# A minibinder against a PaaI family thioesterase

Our target was a PaaI family thioesterase from Nitratireductor sp., or possibly one domain of it. The site took in its N-terminal tail, the helix that follows, and a nearby loop.

Here is the target sequence: MDTDKHPIEQYFSFKHPLTQFLPMEYVGLEDGLLTMNIDVPGHFVAEPATGAVHSGFATLVLDTVLGGAVLGHIKLSQPIATVGLTTQHMRRAVKGEKLVCRARLEGIHRNMAHMSGQLAAAGGEMLSTATGTFMIGTRAKPLGARL

And here is the starting binder, 92 residues long: SRRRLRRLAREMARRGIDVEIDVDPETGVLTVRIRARPGVGPRTMRAFRREAARLLAQARAAGDPDLAEAFEALIIAMRFYEVFKTKEIRFF

A model of the two together, with the target as the first chain:
Amino acid sequence: MDTDKHPIEQYFSFKHPLTQFLPMEYVGLEDGLLTMNIDVPGHFVAEPATGAVHSGFATLVLDTVLGGAVLGHIKLSQPIATVGLTTQHMRRAVKGEKLVCRARLEGIHRNMAHMSGQLAAAGGEMLSTATGTFMIGTRAKPLGARL
Amino acid sequence: SRRRLRRLAREMARRGIDVEIDVDPETGVLTVRIRARPGVGPRTMRAFRREAARLLAQARAAGDPDLAEAFEALIIAMRFYEVFKTKEIRFF
């Protein structure tokens, strides 16, 4: 069991049950930008002949990493909940592909964090983009607030 | 039971790391507070994180999810303290 992970990565390893299905590696968090390396697993494959995965994989990755960026910014001081997430998909990921997810905090107004994100190939080709809003505060249910 | 958690906390206190773990009985919110004296270095912190991980594995094998959650929370809180100097973490 690795206990030397970055705090955000350590939180995900214990508190986000989907991390067993989302092979992610923390890269950095700077000025509200969270960067994660993503390995595309085989169990999301929708087209066996090509290895292309269901588009829901990208949506799940973006929701997780955008939420993680909010939690990292507030240092786990309050619960969060996804209020909205809009994704645009340019192509599907292929099993075994190495991707980079970047989540940027655009700003906080009242108790709402406004996020943008990108999922790209390691070489720079864009796969998907997202915008999202996340509620910060005590109005989230305890279970839902644990992201 | 919580006996192993209290023993670990006492061992940490002897090495200059004060840890408080509280659970609100109505909400279930778990709070971890950490204070380390200036002489506590990263090797000491890592040693205690590794011991907490060992006790976490034992709690899971024993089928004690509440105890496992406490050790998970402690490991997370120690990482936040070491990197961000966050002294209090709440798990909602």
């Amino acid at each position: 069991m690795d206990t030397d992970k970055h705090p955000i990565e350590q939180y995900f390893s214990f508190k986000h049950p989907l991390t067993q299905f989302l092979p992610m590696e923390y890269v950095g968090l700077e000025d509200g930008l969270l960067t994660m390396n993503i390995d595309v697993p085989g169990h999301f494959v929708a087209e066996p002949a090509t290895g292309a995965v269901h588009s829901g994989f990208a949506t799940l990755v973006l929701d997780t990493v955008l939420g993680g960026a909010v939690l990292g910014h507030i240092k786990l001081s309050q619960p969060i909940a996804t209020v909205g997430l809009t994704t645009q998909h340019m192509r599907r990921a292929v099993k075994g592909e190495k991707l980079v997810c970047r989540a940027r905090l655009e700003g906080i107004h009242r108790n709402m964090a406004h996020m943008s994100g990108q999922l790209a190939a390691a070489g720079g080709e864009m796969l998907s983009t997202a915008t999202g809003t996340f509620m910060i505060g005590t109005r989230a249910k305890p279970l839902g607030a644990r992201l | 039971s919580r006996r192993r958690l209290r023993r670990l906390a006492r061992e940490m206190a002897r090495r200059g790391i004060d840890v408080e773990i509280d659970v609100d009985p109505e909400t279930g919110v778990l709070t971890v507070r950490i204070r380390a004296r200036p002489g506590v270095g990263p090797r000491t912190m890592r040693a205690f994180r590794r011991e907490a991980a060992r006790l976490l594995a034992q709690a899971r094998a024993a089928g004690d999810p509440d105890l496992a959650e406490a050790f998970e929370a402690l490991i997370i809180a120690m990482r936040f303290y070491e990197v961000f100097k966050t002294k209090e973490i709440r798990f909602f």

Every structure and effect described here came from computation, and none from experiment. Each mutant changed the binder and was compared with the running best, which at first was the starting design.

## The rim of the interface

We begin with F84E. Binder Phe84, on helix 3, rested against the target's His6, Pro7 and Lys75. This mutant was predicted to underperform the running best by a wide margin, and it had no reliable placement on the target. Glutamate might have paired with the lysine, but it probably could not replace a flat ring lying against histidine and proline.

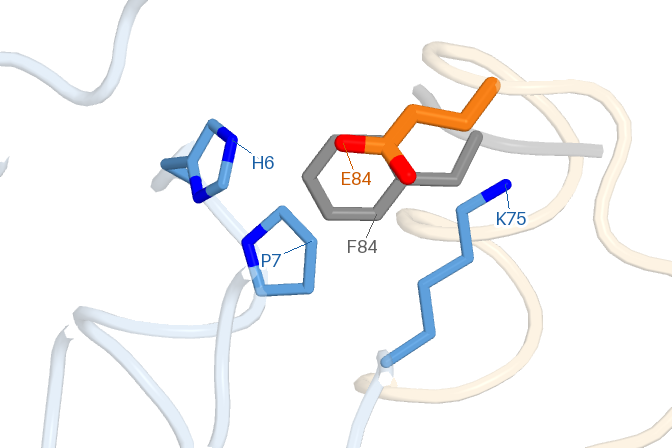
F84E beside target His6, Pro7 and Lys75, with the old side chain gray, the new one orange and target residues blue. The close-ups each come from a single predicted structure, whose polar contacts are dashed; the discussion ignores those that don't recur across predictions.

Next came R60Y, on helix 2, where the binder's arginine only grazed target Met1 and Phe14. Predicted binding worsened sharply. No convincing complex emerged, and such slight original contacts do not explain why. Perhaps the rigid ring fitted poorly where a flexible chain had been.

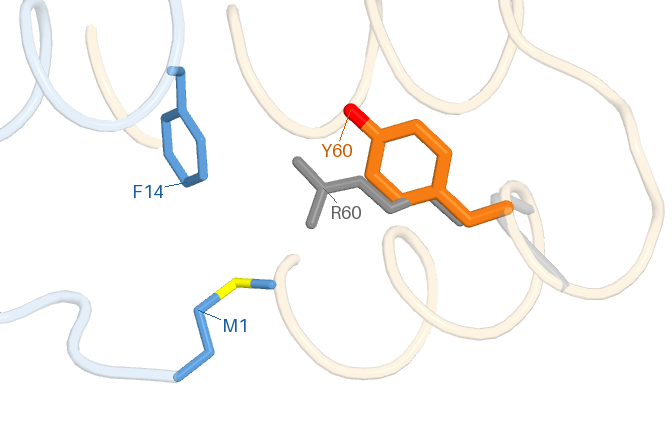
R60Y, overlaid on the earlier pose, with target Met1 and Phe14.

F92L altered the binder's last residue, which lay against target Gln78 and Pro79. Relative to the running best, modelled binding deteriorated greatly. The docking was again uncertain. Leucine is also hydrophobic, so its shape may have been the difficulty, though there were no dependable contacts to check.

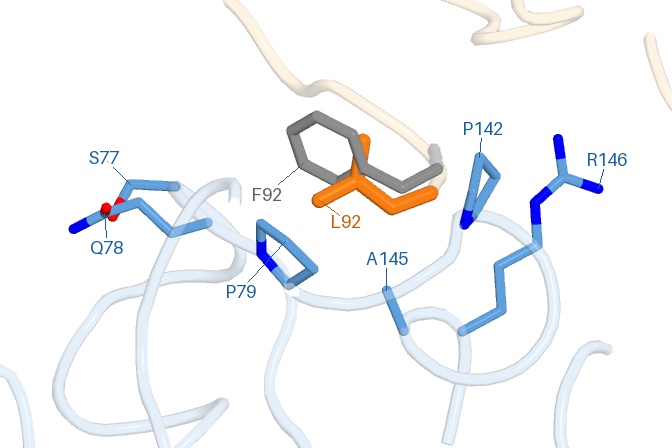
F92L, overlaid on the earlier pose, near target Ser77, Gln78 and Pro79.

R46M+R50K changed helix 2 twice. Binder Arg46 packed against target Asp4 and formed a salt bridge with it, while Arg50 just brushed target Thr3. The pair was predicted to underperform the running best. Met46 and Lys50 made only glancing contacts, and the binder shifted, gaining some packing but losing other contacts, including a backbone hydrogen bond to target Arg146. Neither change could be blamed individually.

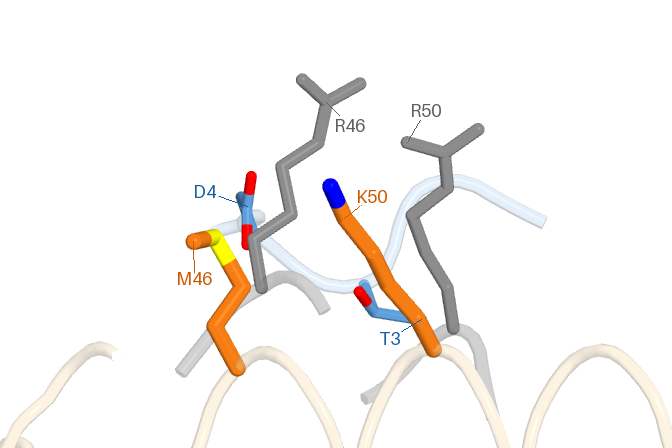
R46M+R50K with target Thr3 and Asp4.

## The binder's strands and helix 2

F91M was on strand 3, where the binder's phenylalanine leaned on target Lys15. Predicted binding improved, and this became the running best. Met91 kept that contact, and binder Arg90 gained a backbone-to-backbone hydrogen bond with target Leu76, although the bond to target Arg146 and a salt bridge from binder Glu72 to target Lys15 were lost. The slimmer, more flexible methionine plausibly let the strand settle against the target's loop.

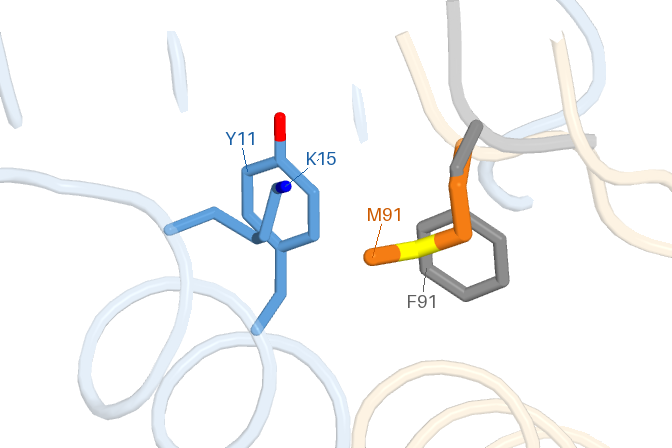
F91M with target Tyr11 and Lys15.

R46L returned to binder Arg46, still salt-bridged to target Asp4. Relative to the running best, computed binding persisted about unchanged, and the arginine stayed. Leu46 scarcely reached the aspartate, so the bridge seemed dispensable in this background, perhaps because binder Arg49 also paired with Asp4.

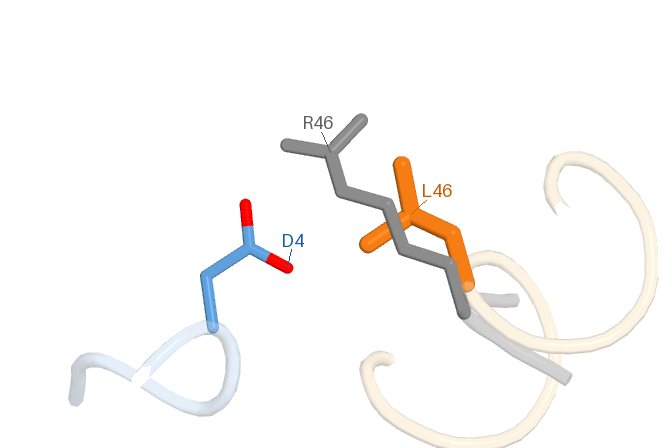
R46L with target Asp4.

D24P lay on strand 1, where the binder's aspartate had no consistent contact with the target. The mutant was predicted to fall far short of the running best, and its position on the target was unresolved. Interface contacts offer no explanation. Proline lacks a backbone NH and restricts the chain, so it may have disturbed the binder's own fold.

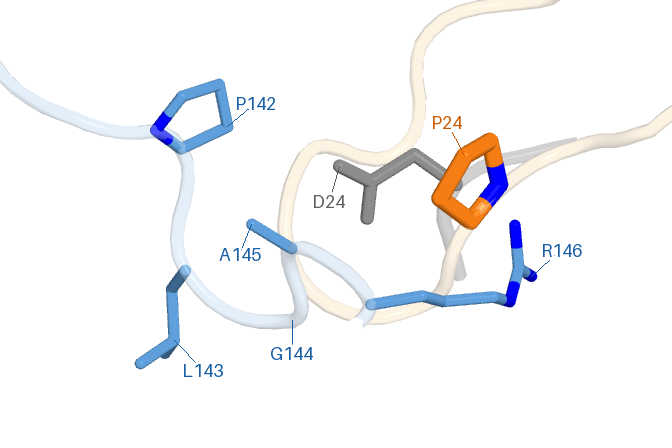
D24P, overlaid on the earlier pose, with the target's stretch from Pro142 to Arg146.

## Around the binder's C-terminal strand

F84Y+F92T replaced two binder rings. Phe84 sat against target His6, Pro7 and Lys75, and Phe92 now covered target Ser77, Gln78 and Pro79. Modelled binding improved, and both changes were carried forward. In a shifted pose, Tyr84 kept the old packing and added a hydrogen bond to His6. Thr92 still touched Pro79 and made a backbone hydrogen bond to target Lys15. Either could have helped, since neither was tried alone, but position 92 evidently did not require a ring.

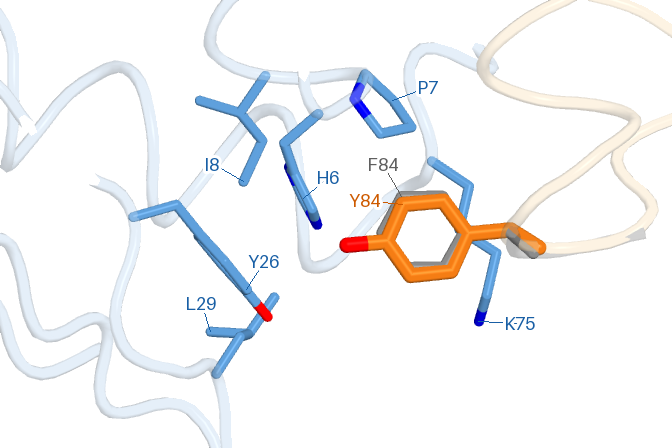
The F84Y change with target residues including His6, Pro7 and Lys75.

Then came A9L+M91F. Binder Ala9, on helix 1, made no regular target contact, while Met91 packed against target Tyr11 and Lys15. Relative to the running best, predicted binding deteriorated steeply. Leu9 also stayed clear of the target, and Phe91 kept methionine's partners and added target Leu76. The contacts alone did not account for the drop.

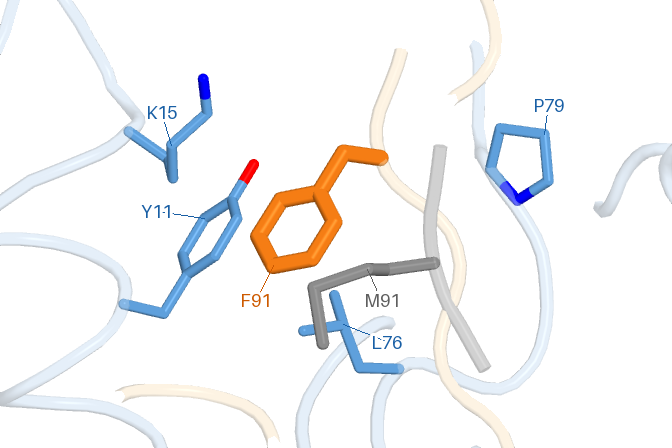
The M91F change of the double mutant, with target Tyr11, Lys15, Leu76 and Pro79.

M91F was also tried by itself, again replacing the methionine that met target Tyr11 and Lys15. It was predicted to underperform the running best badly. This time the ring lost both partners and touched only target Leu76. So this change sufficed for a large loss without A9L. Every comparison at position 91 favored methionine, suggesting a space better suited to a pliable chain than a rigid ring.

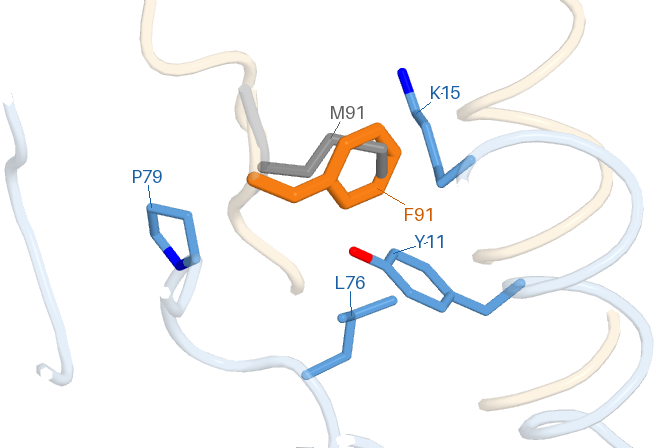
M91F alone, with target Tyr11, Lys15, Leu76 and Pro79.

I89K was on the same strand, where the binder's isoleucine nestled against target Leu76. Computed binding worsened greatly. Lys89 found no lasting partner, and the binder adopted a different pose. That hydrophobic pairing probably helped hold the strand in place, and a charged side chain was a poor substitute.

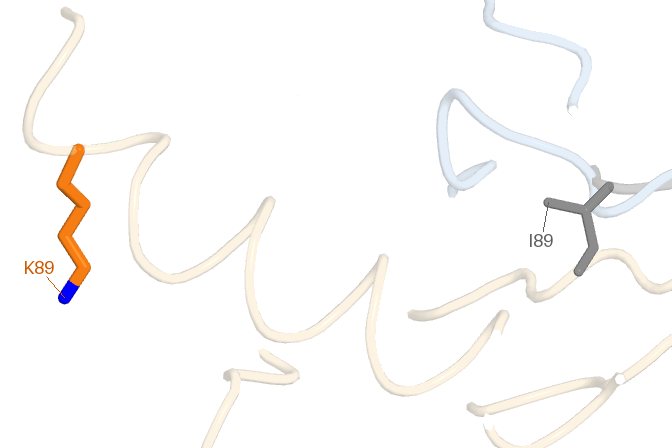
I89K, with the old binder overlaid on the mutant and no target residue near enough to draw.

K87E reversed a charge in the binder loop before strand 3, at a lysine with no persistent target contact. Relative to the running best, predicted binding improved, and this mutant took its place. Glu87 had no steady partner either, but elsewhere binder Val29 met target Pro79 and binder Ala53 met target Met1. The effect was presumably indirect, perhaps through the loop's shape or a charge better suited to the region around target Lys75.

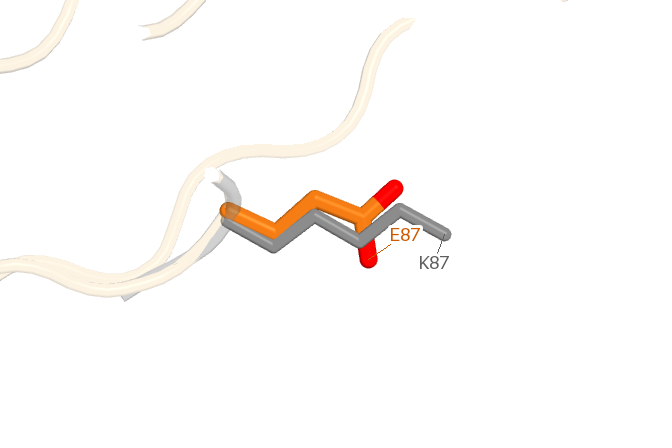
K87E, with no target residue near enough to draw.

Next door was T86I, where the binder's threonine lightly touched target Lys75. This mutant was predicted to underperform the running best. Ile86 actually packed more fully against the lysine, so added contact did not guarantee a gain. The loop may have preferred threonine's smaller, polar side chain.

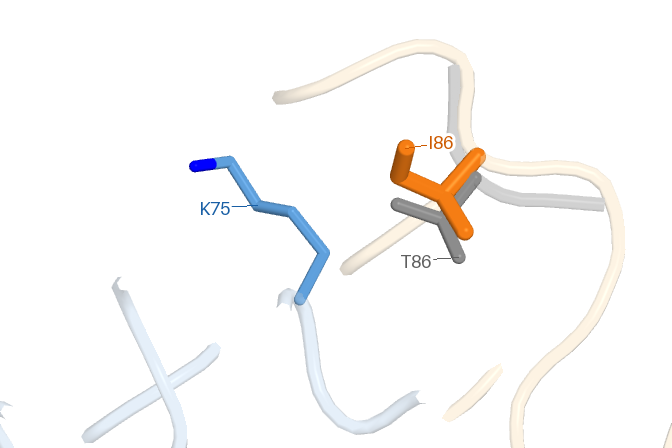
T86I with target Lys75.

## The face of helix 3

R79Y replaced a binder arginine that hydrogen-bonded to the backbone of target Asp4 and Lys5 and packed against Asp4, Pro7 and Gln10. Modelled binding worsened markedly. Tyr79 still packed along this stretch and hydrogen-bonded to Asp4, but the bond to Lys5 vanished, as did binder Arg49's hold on target Thr3. New contacts with target Leu147 did not compensate. Arginine can donate hydrogen bonds to several backbone carbonyls at once, which a single hydroxyl probably could not reproduce.

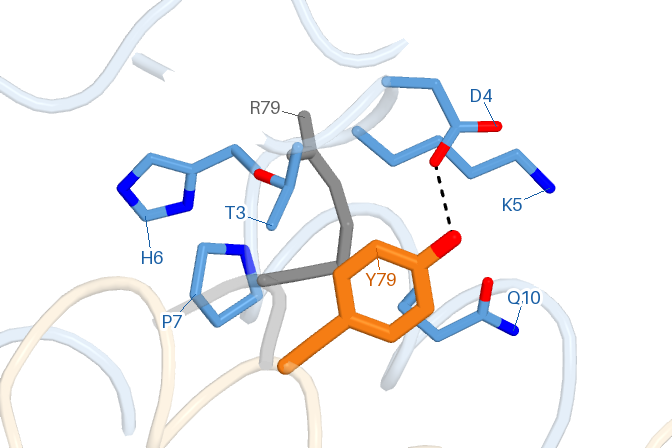
R79Y with target Thr3, Asp4, Lys5, His6, Pro7 and Gln10.

I76W enlarged a binder residue seated among target Gln10, Tyr11 and Phe14. Relative to the running best, predicted binding deteriorated severely, and no trustworthy pose remained. Tryptophan was probably too bulky for a place where the two helices already fitted closely.

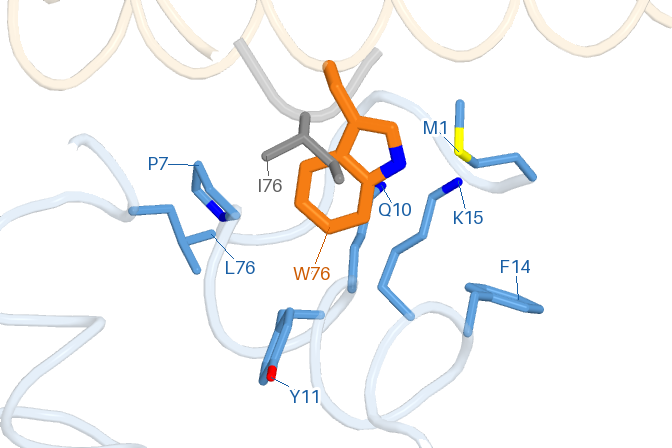
I76W with target residues including Gln10, Tyr11 and Phe14.

F80I changed the binder ring that spanned target Pro7, Lys75 and Leu76. The mutant was predicted to underperform the running best. Ile80 reached only Leu76, and although binder Tyr84 and Thr86 found new contacts on the target's loop, binder Ile76 lost target Gln10. The ring's reach seemed to matter for joining the target's helix to its loop.

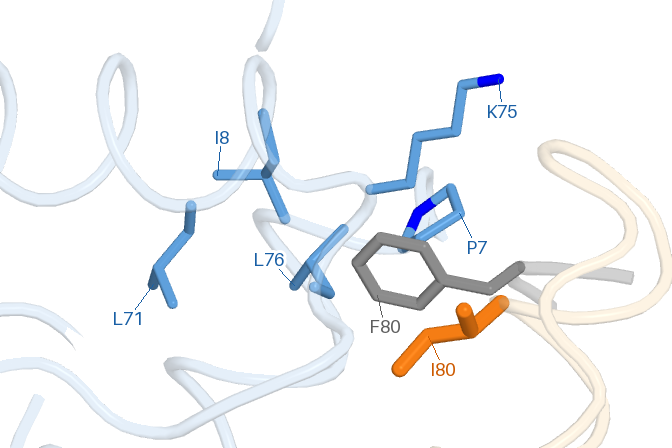
F80I with target Pro7, Ile8, Leu71, Lys75 and Leu76.

E72N shortened and neutralized a binder glutamate that lay against target Phe14. Computed binding worsened substantially. Asn72 kept that contact and added a hydrogen bond to Phe14's backbone, but binder Ile75 and Ile76 both lost their packing on that residue. The new bond may have come at the expense of more valuable hydrophobic cover.

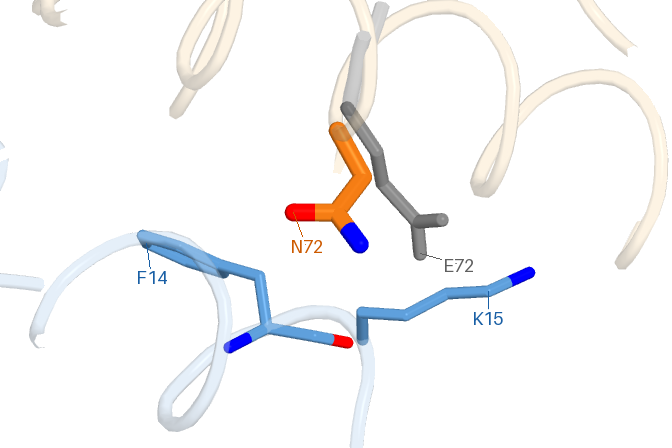
E72N with target Phe14 and Lys15.

## The interface as a whole

The best design overall carried F84Y+K87E+F91M+F92T. It was predicted to bind far better than the starting design, with a confidently modelled interface.

Its sequence was: SRRRLRRLAREMARRGIDVEIDVDPETGVLTVRIRARPGVGPRTMRAFRREAARLLAQARAAGDPDLAEAFEALIIAMRFYEVYKTEEIRMT

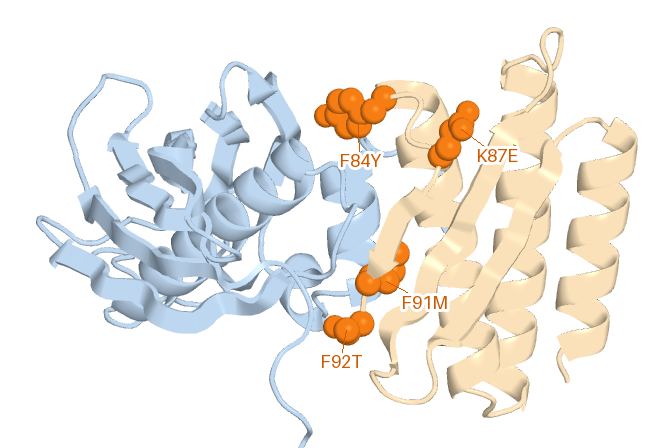
The final complex, with the target pale blue, the binder pale orange and side chains that differ from the start as orange spheres.

So what did this target want? The predictions favored an interface carried by binder helix 3: compact hydrophobic residues at 75 and 76 against target Phe14, glutamate at 72 beside them, and arginine at 79 to hold the backbone of the target's tail. They favored rings at 80 and 84 over target Pro7 and Lys75, with tyrosine at 84 also able to bond to target His6.

On strand 3, they favored isoleucine at 89 against target Leu76 and a flexible methionine at 91 against target Lys15, with the backbone of binder Arg90 bonded to the target's loop. Nearby they preferred threonine at 86 and glutamate at 87, and threonine at 92 did well in company with Tyr84. Binder Arg49 and Glu69 formed salt bridges to target Asp4 and Lys15, but were never tested.

The predictions argued against charges in place of the packing residues at 84 and 89, bulky rings at 60, 76, 79 and 91, leucine at 92, and proline at 24. Above all, they favored preserving the close fit of helix 3 and strand 3 over adding a contact that disturbed it.